Interviewer: The site is a largely helical surface that mixes acidic and basic side chains with a few hydrophobic ones. How does an antibody fit a patch where opposite charges sit so close together? The target is 7,8-dihydroneopterin aldolase from a Verrucomicrobiota bacterium.

Target sequence: MDKITIKDLELDAYIGVTAAERSRPQKVLLTLILERDLGEAGRTDTESATTPYDEVVQAVHDVVAERPRKLIEAMALEIAREILYRRMAVAVTVEVKKFSIPKTKYVSVELHRSL

Starting antibody Fv: VH: EVQLVESGPSLVKPSQTLSLTCSVTGDSIRFGRWNWIRKFPGNKLEFMGYIHFSESTYYKPSLKSRISITRDTSKNQYFLQLNSVTAEDTATYYCARIGLPPAYETYIMDYWGQGTSVTVSS VL: DIQMTQTTSSLSASLGDGITISCRASQDIGGYLNWYQQKPDGTVKLLIYYASILQSGVPSRFSGSGSGTDYSLTISNLEQEDIATYFCQQGLIIDSTFGGGTKLEIK

Here is the predicted structure of the unmutated complex.
């Protein structure tokens, strides 16, 4: 399956297990791999035959901004569901990186969902 | 409690624009997704579209050329405009909130208005 | 698009009986199936979401089951207030679609 990759999209999120942590914004990095057929877009050079990247970024911004969350698992799952729900892909892989754990470069979750 | 109330004309002439208002109390339309659904004679329900808090919209493809959903956050209201109506647009129109219970990954329509009946006739 | 089919358009049953309403999707919808009740006065309520989860405030005599393409709503111990039309709806994709409805009458 052909893939569109949006790598290391930077967002501020209200995320964390404790209420104190959730009360202030934290940087997260999101990587999205959208699976869909890209052949028609490649043959016709037609924007309507693919998923516009700015629409994906806006959809992700909307999900992340709508509410605080305890777990990056929940954030990743809701992003994946939204992309499939809007039919932006037939399958999607979502990785969320969080930078709040001492002595680590990051902690991340990655999950895959399909229609 | 979240309550939604539809308002607007009950009779619209063919070729005119149907304009409806949904007034929301108990929740803020600055957040979430706000939906229009209609029920035709014969009990067929049709999802029409929604507006997201970011003002992005989704419209059912068969309606996309004629439909507009907008909002006024200062009044906590959102609106349906349906252009170039015909007798086939005669229906009861509902507004509804789209919810997402996080534990179950599913979108639901958890609060509905009572509906407003619209007849398209000369 | 995902077509939702309720082959039974109407049912008659007696108070205290149990009934089952069927709904079939044209493709696997992964349990993303909701049930709504529309009373004769037009009022609509969500009953069941994600195939089997009761919405808050819904009596336990309502239950849902199914997976893949085949889903059911069961109402036990029918009461007069259960006179309504029942609709299934897929929540898998944004272009939401409803079944044709099943009207329940109490004889």
């Amino acid at each position: 399956m052909d893939k569109i990759t949006i790598k290391d999209l930077e967002l501020d999120a209200y995320i964390g297990v404790t209420a104190a942590e959730r009360s202030r914004p934290q940087k997260v990095l999101l990587t999205l791999i959208l699976e869909r057929d890209l052949g028609e877009a490649g043959r016709t050079d037609t924007e309507s035959a693919t998923t516009p990247y700015d629409e994906v970024v806006q959809a992700v911004h909307d999900v992340v901004a709508e509410r605080p969350r305890k777990l990056i698992e929940a954030m990743a799952l809701e992003i994946a569901r939204e992309i499939l729900y809007r039919r932006m892909a037939v399958a999607v892989t979502v990785e969320v990186k969080k930078f709040s754990i001492p002595k680590t470069k990051y902690v991340s979750v990655e999950l895959h969902r399909s229609l | 409690e979240v309550q939604l109330v539809e308002s607007g004309p009950s009779l619209v002439k063919p070729s005119q624009t149907l304009s409806l208002t949904c007034s929301v109390t108990g929740d803020s339309i600055r957040f979430g997704r706000w939906n229009w659904i209609r029920k035709f004679p014969g009990n067929k329900l049709e999802f029409m579209g929604y507006i997201h808090f970011s003002e992005s919209t989704y419209y059912k493809p068969s309606l996309k050329s004629r439909i507009s959903i907008t909002r006024d956050t200062s009044k906590n209201q959102y609106f349906l405009q349906l252009n170039s109506v015909t007798a086939e647009d005669t229906a009861t129109y509902y507004c509804a909130r789209i919810g997402l219970p996080p534990a179950y990954e599913t979108y639901i329509m958890d609060y509905w208005g009572q509906g407003t009946s619209v007849t398209v006739s000369s | 698009d995902i077509q939702m089919t309720q082959t039974t358009s109407s049912l008659s049953a007696s108070l205290g009986d149990g009934i089952t309403i069927s709904c079939r999707a044209s493709q696997d919808i992964g349990g993303y199936l909701n049930w709504y009740q529309q009373k004769p006065d037009g009022t609509v309520k969500l009953l069941i979401y994600y195939a089997s989860i009761l919405q808050s405030g819904v009596p336990s005599r309502f239950s849902g089951s199914g997976s893949g393409t085949d889903y059911s709503l069961t109402i036990s111990n029918l009461e007069q207030e259960d006179i309504a039309t029942y609709f299934c709806q897929q929540g898998l994709i944004i272009d939401s679609t409803f079944g044709g409805g099943t009207k329940l009458e109490i004889k």

Designer: Every structure and outcome here is a computed prediction, and nothing is measured. H: and L: mark the antibody's heavy and light chains, each numbered sequentially. Residues without a prefix are the target's.

Interviewer: H:Pro102, in CDR-H3, has no lasting contact with the target. What does H:P102S do?

Designer: It is predicted to be harmless, with no gain, so proline stays. Serine makes no lasting contact either. The H:Gly32 backbone hydrogen bond to Glu66 and the contact of H:Phe53 with Asp62 disappear, apparently at little cost.

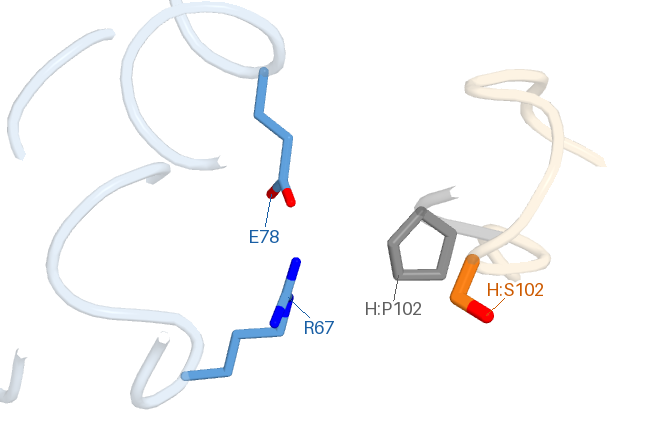
H:P102S near Arg67 and Glu78, with the old side chain gray, the new one orange and target residues blue. In every panel, a dashed line is a polar contact in that particular model; only those that persist from model to model count as bonds in the text.

Interviewer: H:Arg33, in CDR-H1, forms a salt bridge with Glu82 but lies near the similarly charged Arg86. How about H:R33N?

Designer: That is predicted to impair binding severely, and the complex cannot be placed reliably. Short, neutral asparagine cannot form the salt bridge, which probably outweighs any relief from repulsion.

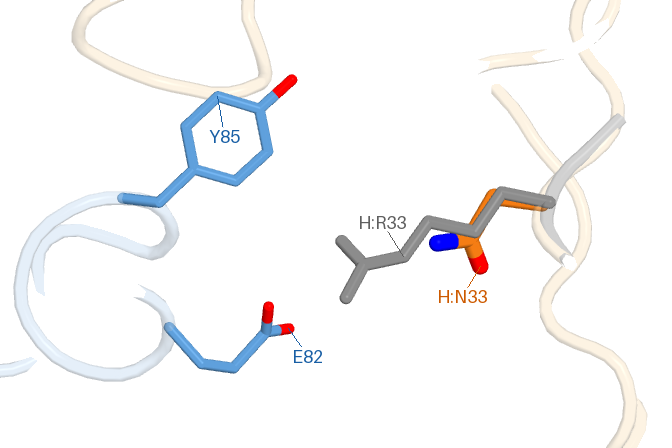
H:R33N laid onto the earlier design's pose, with Glu82 and Tyr85.

Interviewer: H:Tyr107, in CDR-H3, hydrogen-bonds to Glu82 and rests against Tyr85. What happens with H:Y107M?

Designer: This design is expected to be a far weaker binder, with no dependable pose. Methionine has neither the hydroxyl nor the ring, and either could matter.

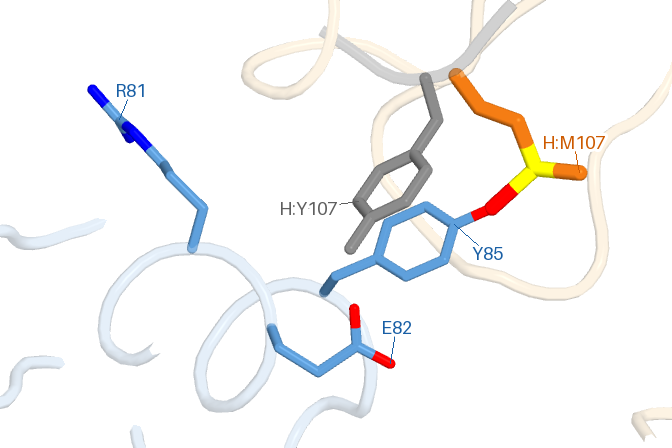
H:Y107M with Arg81, Glu82 and Tyr85.

Interviewer: In the same loop, H:Leu100 lies against Glu78. And H:L100F?

Designer: It is predicted to improve binding, and this design becomes the current lead. Phenylalanine touches both Glu78 and Arg81. Its broad ring plausibly covers more of their side chains, although the backbones of H:Glu105 and L:Gly91 lose their hydrogen bonds to Arg81.

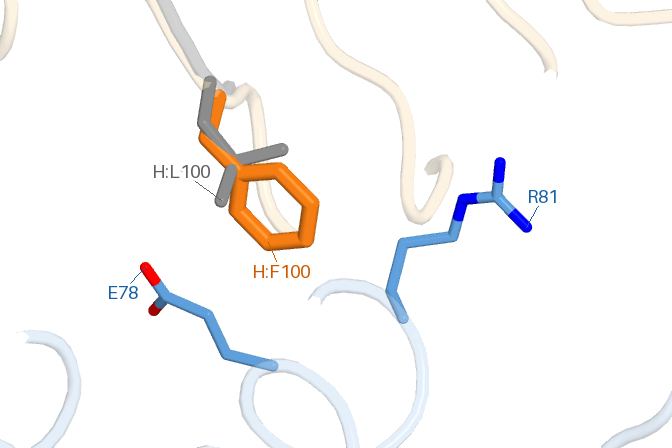
H:L100F with Glu78 and Arg81.

Interviewer: L:Ile94, in CDR-L3, makes a backbone-to-backbone hydrogen bond with Tyr85 and nestles against Tyr85 and Arg86. What about L:I94E?

Designer: On this lead, it is predicted to be very harmful, and no trustworthy pose emerges. The contacts do not explain why, especially with a positive arginine nearby.

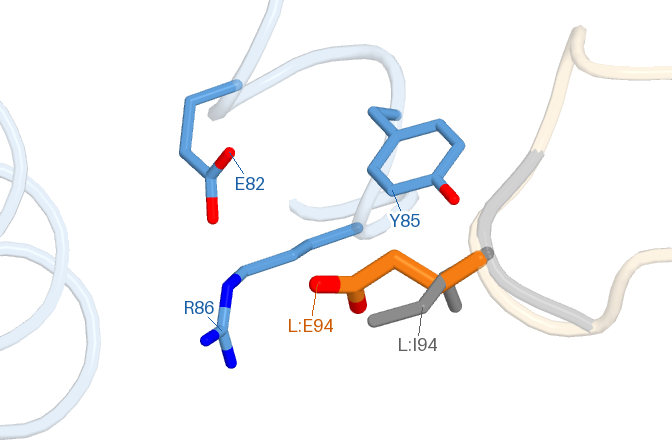
L:I94E laid onto the earlier design's pose, with Glu82, Tyr85 and Arg86.

Interviewer: Back at H:Tyr107, with its bond to Glu82 and contact with Tyr85, how does H:Y107T fare?

Designer: Expect a weaker binder than the current lead. Threonine still touches Tyr85 but misses Glu82. H:Phe100 also loses Glu78 and Arg81, while H:Glu105 regains its backbone bond to Arg81. Together with methionine, this suggests the position needs a hydroxyl with tyrosine's reach.

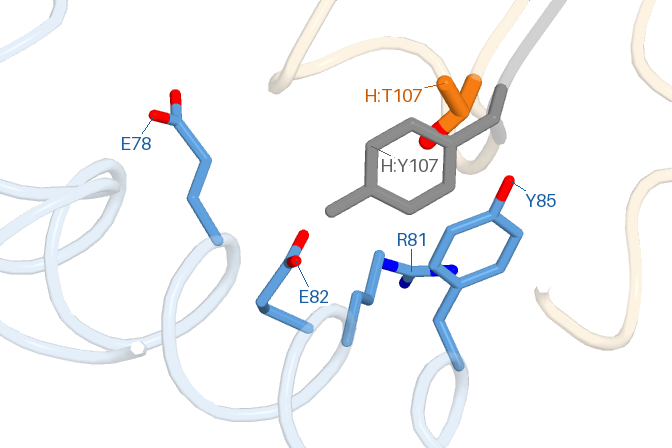
H:Y107T with Glu78, Arg81, Glu82 and Tyr85.

Interviewer: H:Arg33 still pairs with Glu82. What comes of H:R33G?

Designer: Predicted binding is badly impaired, and the pose becomes uncertain. Like asparagine, glycine presumably leaves Glu82 without its positive partner.

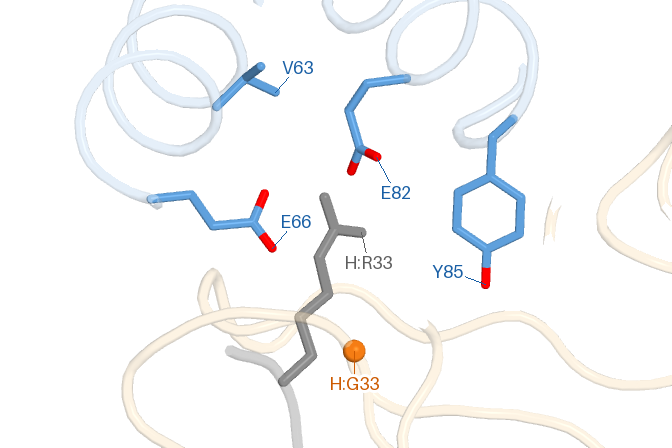
H:R33G with Val63, Glu66, Glu82 and Tyr85.

Interviewer: H:Phe53, in CDR-H2, presses on Asp62, Ala65 and Glu66. What does H:F53A do?

Designer: The design is expected to be a much stronger binder and takes over as the current lead, keeping H:L100F. Alanine touches only Glu66, but H:Phe31 now settles against Glu66, Arg67 and Pro68, while L:Leu92 loses Leu115. The bulky ring may have been keeping CDR-H1 from seating closely.

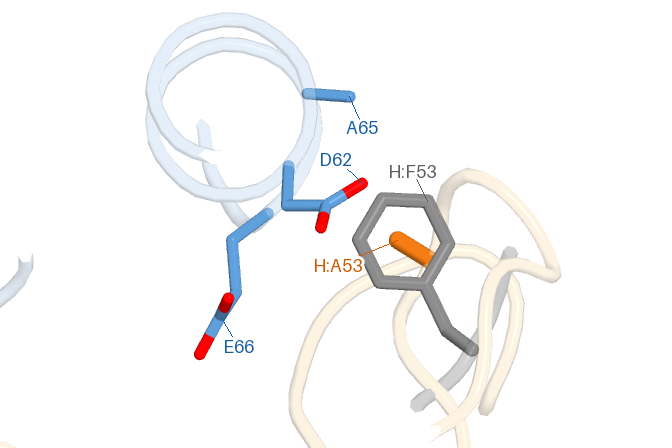
H:F53A with Asp62, Ala65 and Glu66.

Interviewer: L:Ile94 has the same contacts with Tyr85 and Arg86 in this lead. What does L:I94E do here?

Designer: This time it is predicted to be harmless, though no better, so isoleucine stays. Glutamate keeps the backbone bond and both packing contacts. H:Ser56 gains a hydrogen bond to Gln58 and H:Tyr107 touches Arg81, while L:Gly91 loses the Arg81 bond it has in the current lead. Perhaps the improved heavy-chain fit lets the interface absorb a change it previously could not.

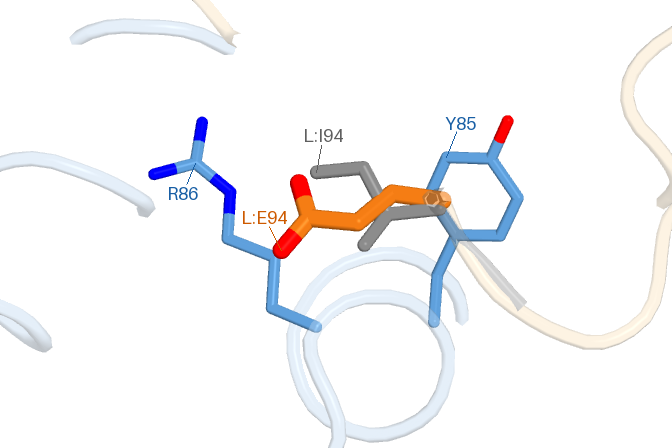
L:I94E with Tyr85 and Arg86.

Interviewer: H:Arg33 now lies against Glu66 and forms salt bridges with both Glu66 and Glu82. How does H:R33G fare in this setting?

Designer: Again it is predicted to be very harmful, leaving no reliable pose. The better fit elsewhere apparently cannot replace a positive charge between these glutamates.

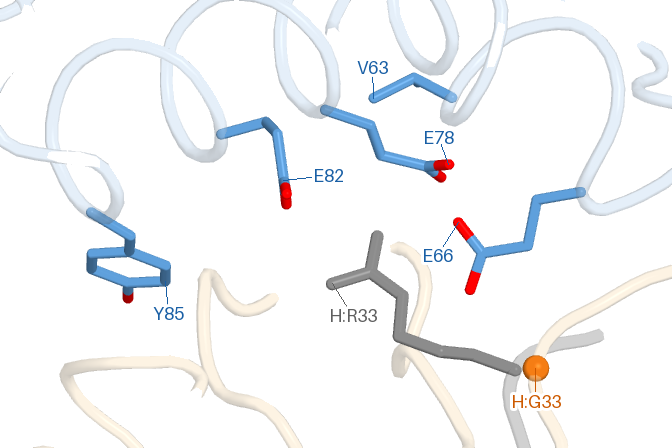
H:R33G with Val63, Glu66, Glu78, Glu82 and Tyr85.

Interviewer: L:Ile93, in CDR-L3, leans on Arg87. What about L:I93V?

Designer: Predicted binding is essentially unchanged, and the lead stands. Valine still reaches Arg87, so isoleucine's extra carbon seems dispensable, although H:Ala53 loses touch with Glu66.

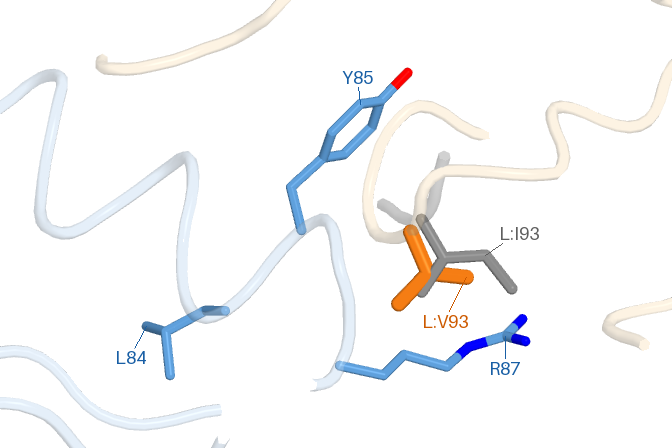
L:I93V with Leu84, Tyr85 and Arg87.

Interviewer: H:Arg30, in CDR-H1, has no persistent partner on the target. And H:R30T?

Designer: The edit is predicted to be neutral and is not kept. Threonine finds no partner either, so this charge probably contributes little.

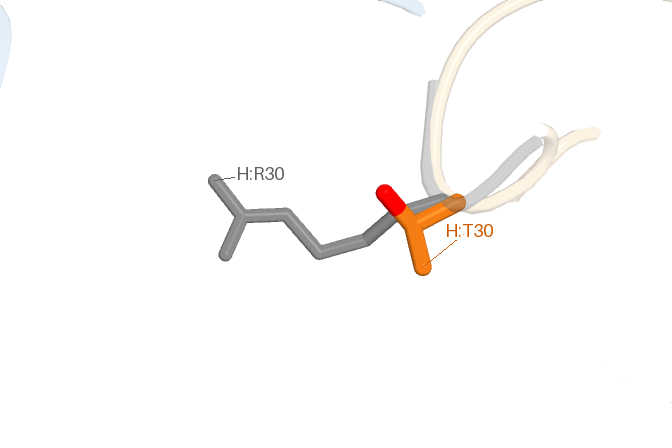
H:R30T, with no target residue close enough to be drawn.

Interviewer: H:Glu105, in CDR-H3, touches Leu77 and forms a salt bridge with Arg113. What follows from H:E105I?

Designer: It is predicted to impair binding. Isoleucine keeps the Leu77 contact but cannot pair with Arg113, and that lost salt bridge is the likely cost.

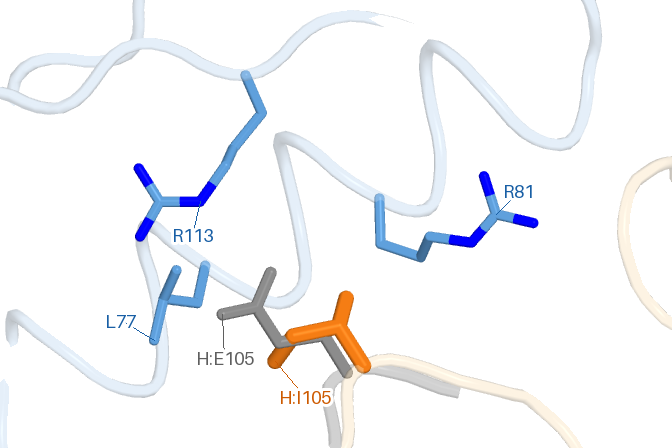
H:E105I with Leu77, Arg81 and Arg113.

Interviewer: H:His52, in CDR-H2, sits against Asp62 and hydrogen-bonds to Arg86. What does H:H52Y bring?

Designer: The design is expected to bind about as well, so histidine stays. Tyrosine keeps both interactions and adds a hydrogen bond to Glu82. H:Ser56 also bonds to Gln58, and H:Tyr107 touches Arg81. These additions may merely offset the cost of displacing water from polar groups.

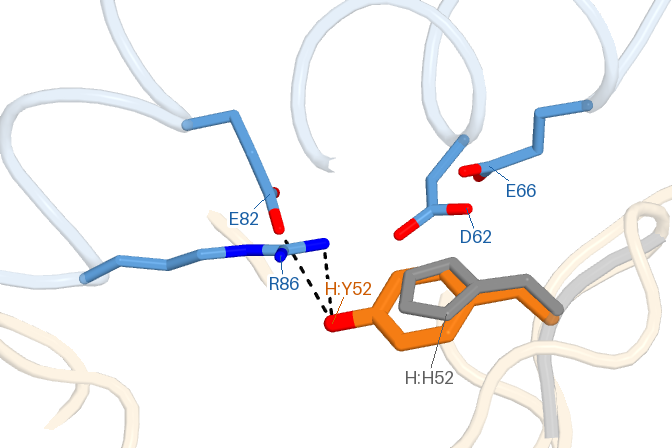
H:H52Y with Asp62, Glu66, Glu82 and Arg86.

Interviewer: Nearby, H:Ser54 hydrogen-bonds to Asp62. How about H:S54D?

Designer: A far weaker binder is expected. The hydrogen bond goes, and the new carboxylate sits close to that of Asp62, so a favorable pairing probably turns into repulsion.

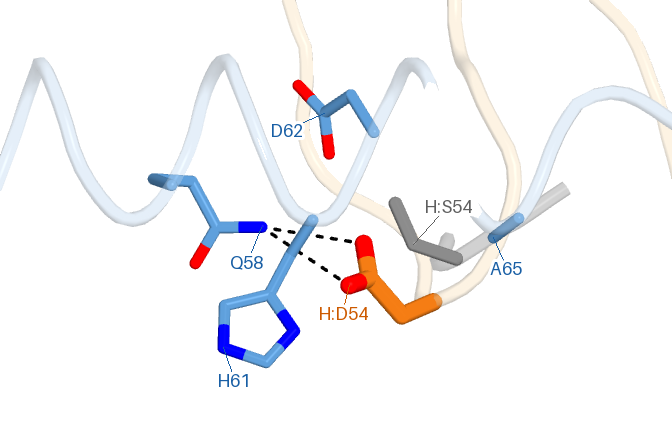
H:S54D with Gln58, His61, Asp62 and Ala65.

Interviewer: Returning to H:Arg33 and its salt bridges with Glu66 and Glu82, what does H:R33Y do?

Designer: It is predicted to impair binding sharply, with no credible pose. Tyrosine offers bulk and a hydrogen-bond donor, yet shares the fate of asparagine and glycine. All lack the positive charge, which is probably what counts.

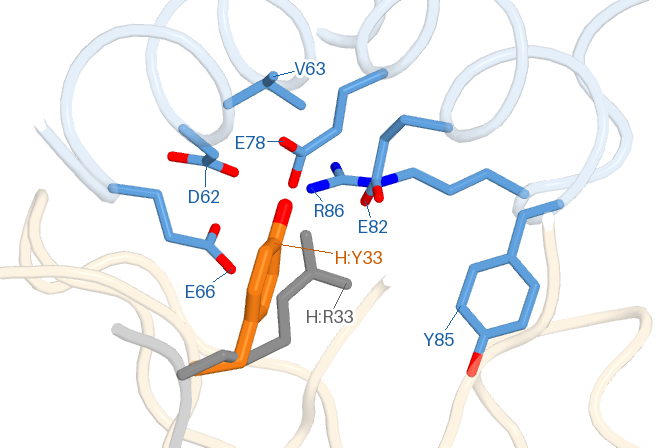
H:R33Y laid onto the earlier design's pose, with Asp62, Val63, Glu66, Glu78, Glu82, Tyr85 and Arg86.

Interviewer: Which design comes out best overall?

Designer: The one carrying H:L100F and H:F53A. It is expected to be a much stronger binder than the start, and its interface is modelled with confidence.

Final sequence: VH: EVQLVESGPSLVKPSQTLSLTCSVTGDSIRFGRWNWIRKFPGNKLEFMGYIHASESTYYKPSLKSRISITRDTSKNQYFLQLNSVTAEDTATYYCARIGFPPAYETYIMDYWGQGTSVTVSS VL: DIQMTQTTSSLSASLGDGITISCRASQDIGGYLNWYQQKPDGTVKLLIYYASILQSGVPSRFSGSGSGTDYSLTISNLEQEDIATYFCQQGLIIDSTFGGGTKLEIK

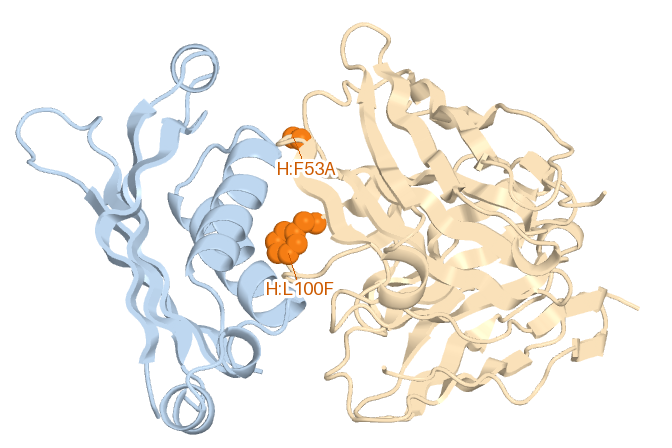
The whole final complex, with the target pale blue, the binder pale orange and the side chains that differ from the start as orange spheres.

Interviewer: So what does this target want from a binder?

Designer: The predictions favor matched charges and well-placed hydroxyls: H:Arg33 between Glu66 and Glu82, H:Glu105 opposite Arg113, H:Tyr107 reaching Glu82 beside Tyr85, and H:Ser54 bonding to Asp62. They favor an aromatic ring at H:100, over Glu78 and Arg81, but a small side chain at H:53, which seems to let H:Phe31 reach Glu66 through Pro68. CDR-L3 adds backbone hydrogen bonds to Arg81 and Tyr85.

H:30, H:52, H:102 and L:93 tolerate the replacements tried, while L:94 accepts glutamate only in the more improved design. The predictions argue against removing the charge at H:33 or H:105, replacing the tyrosine at H:107, crowding H:53, or putting an acid at H:54 next to Asp62.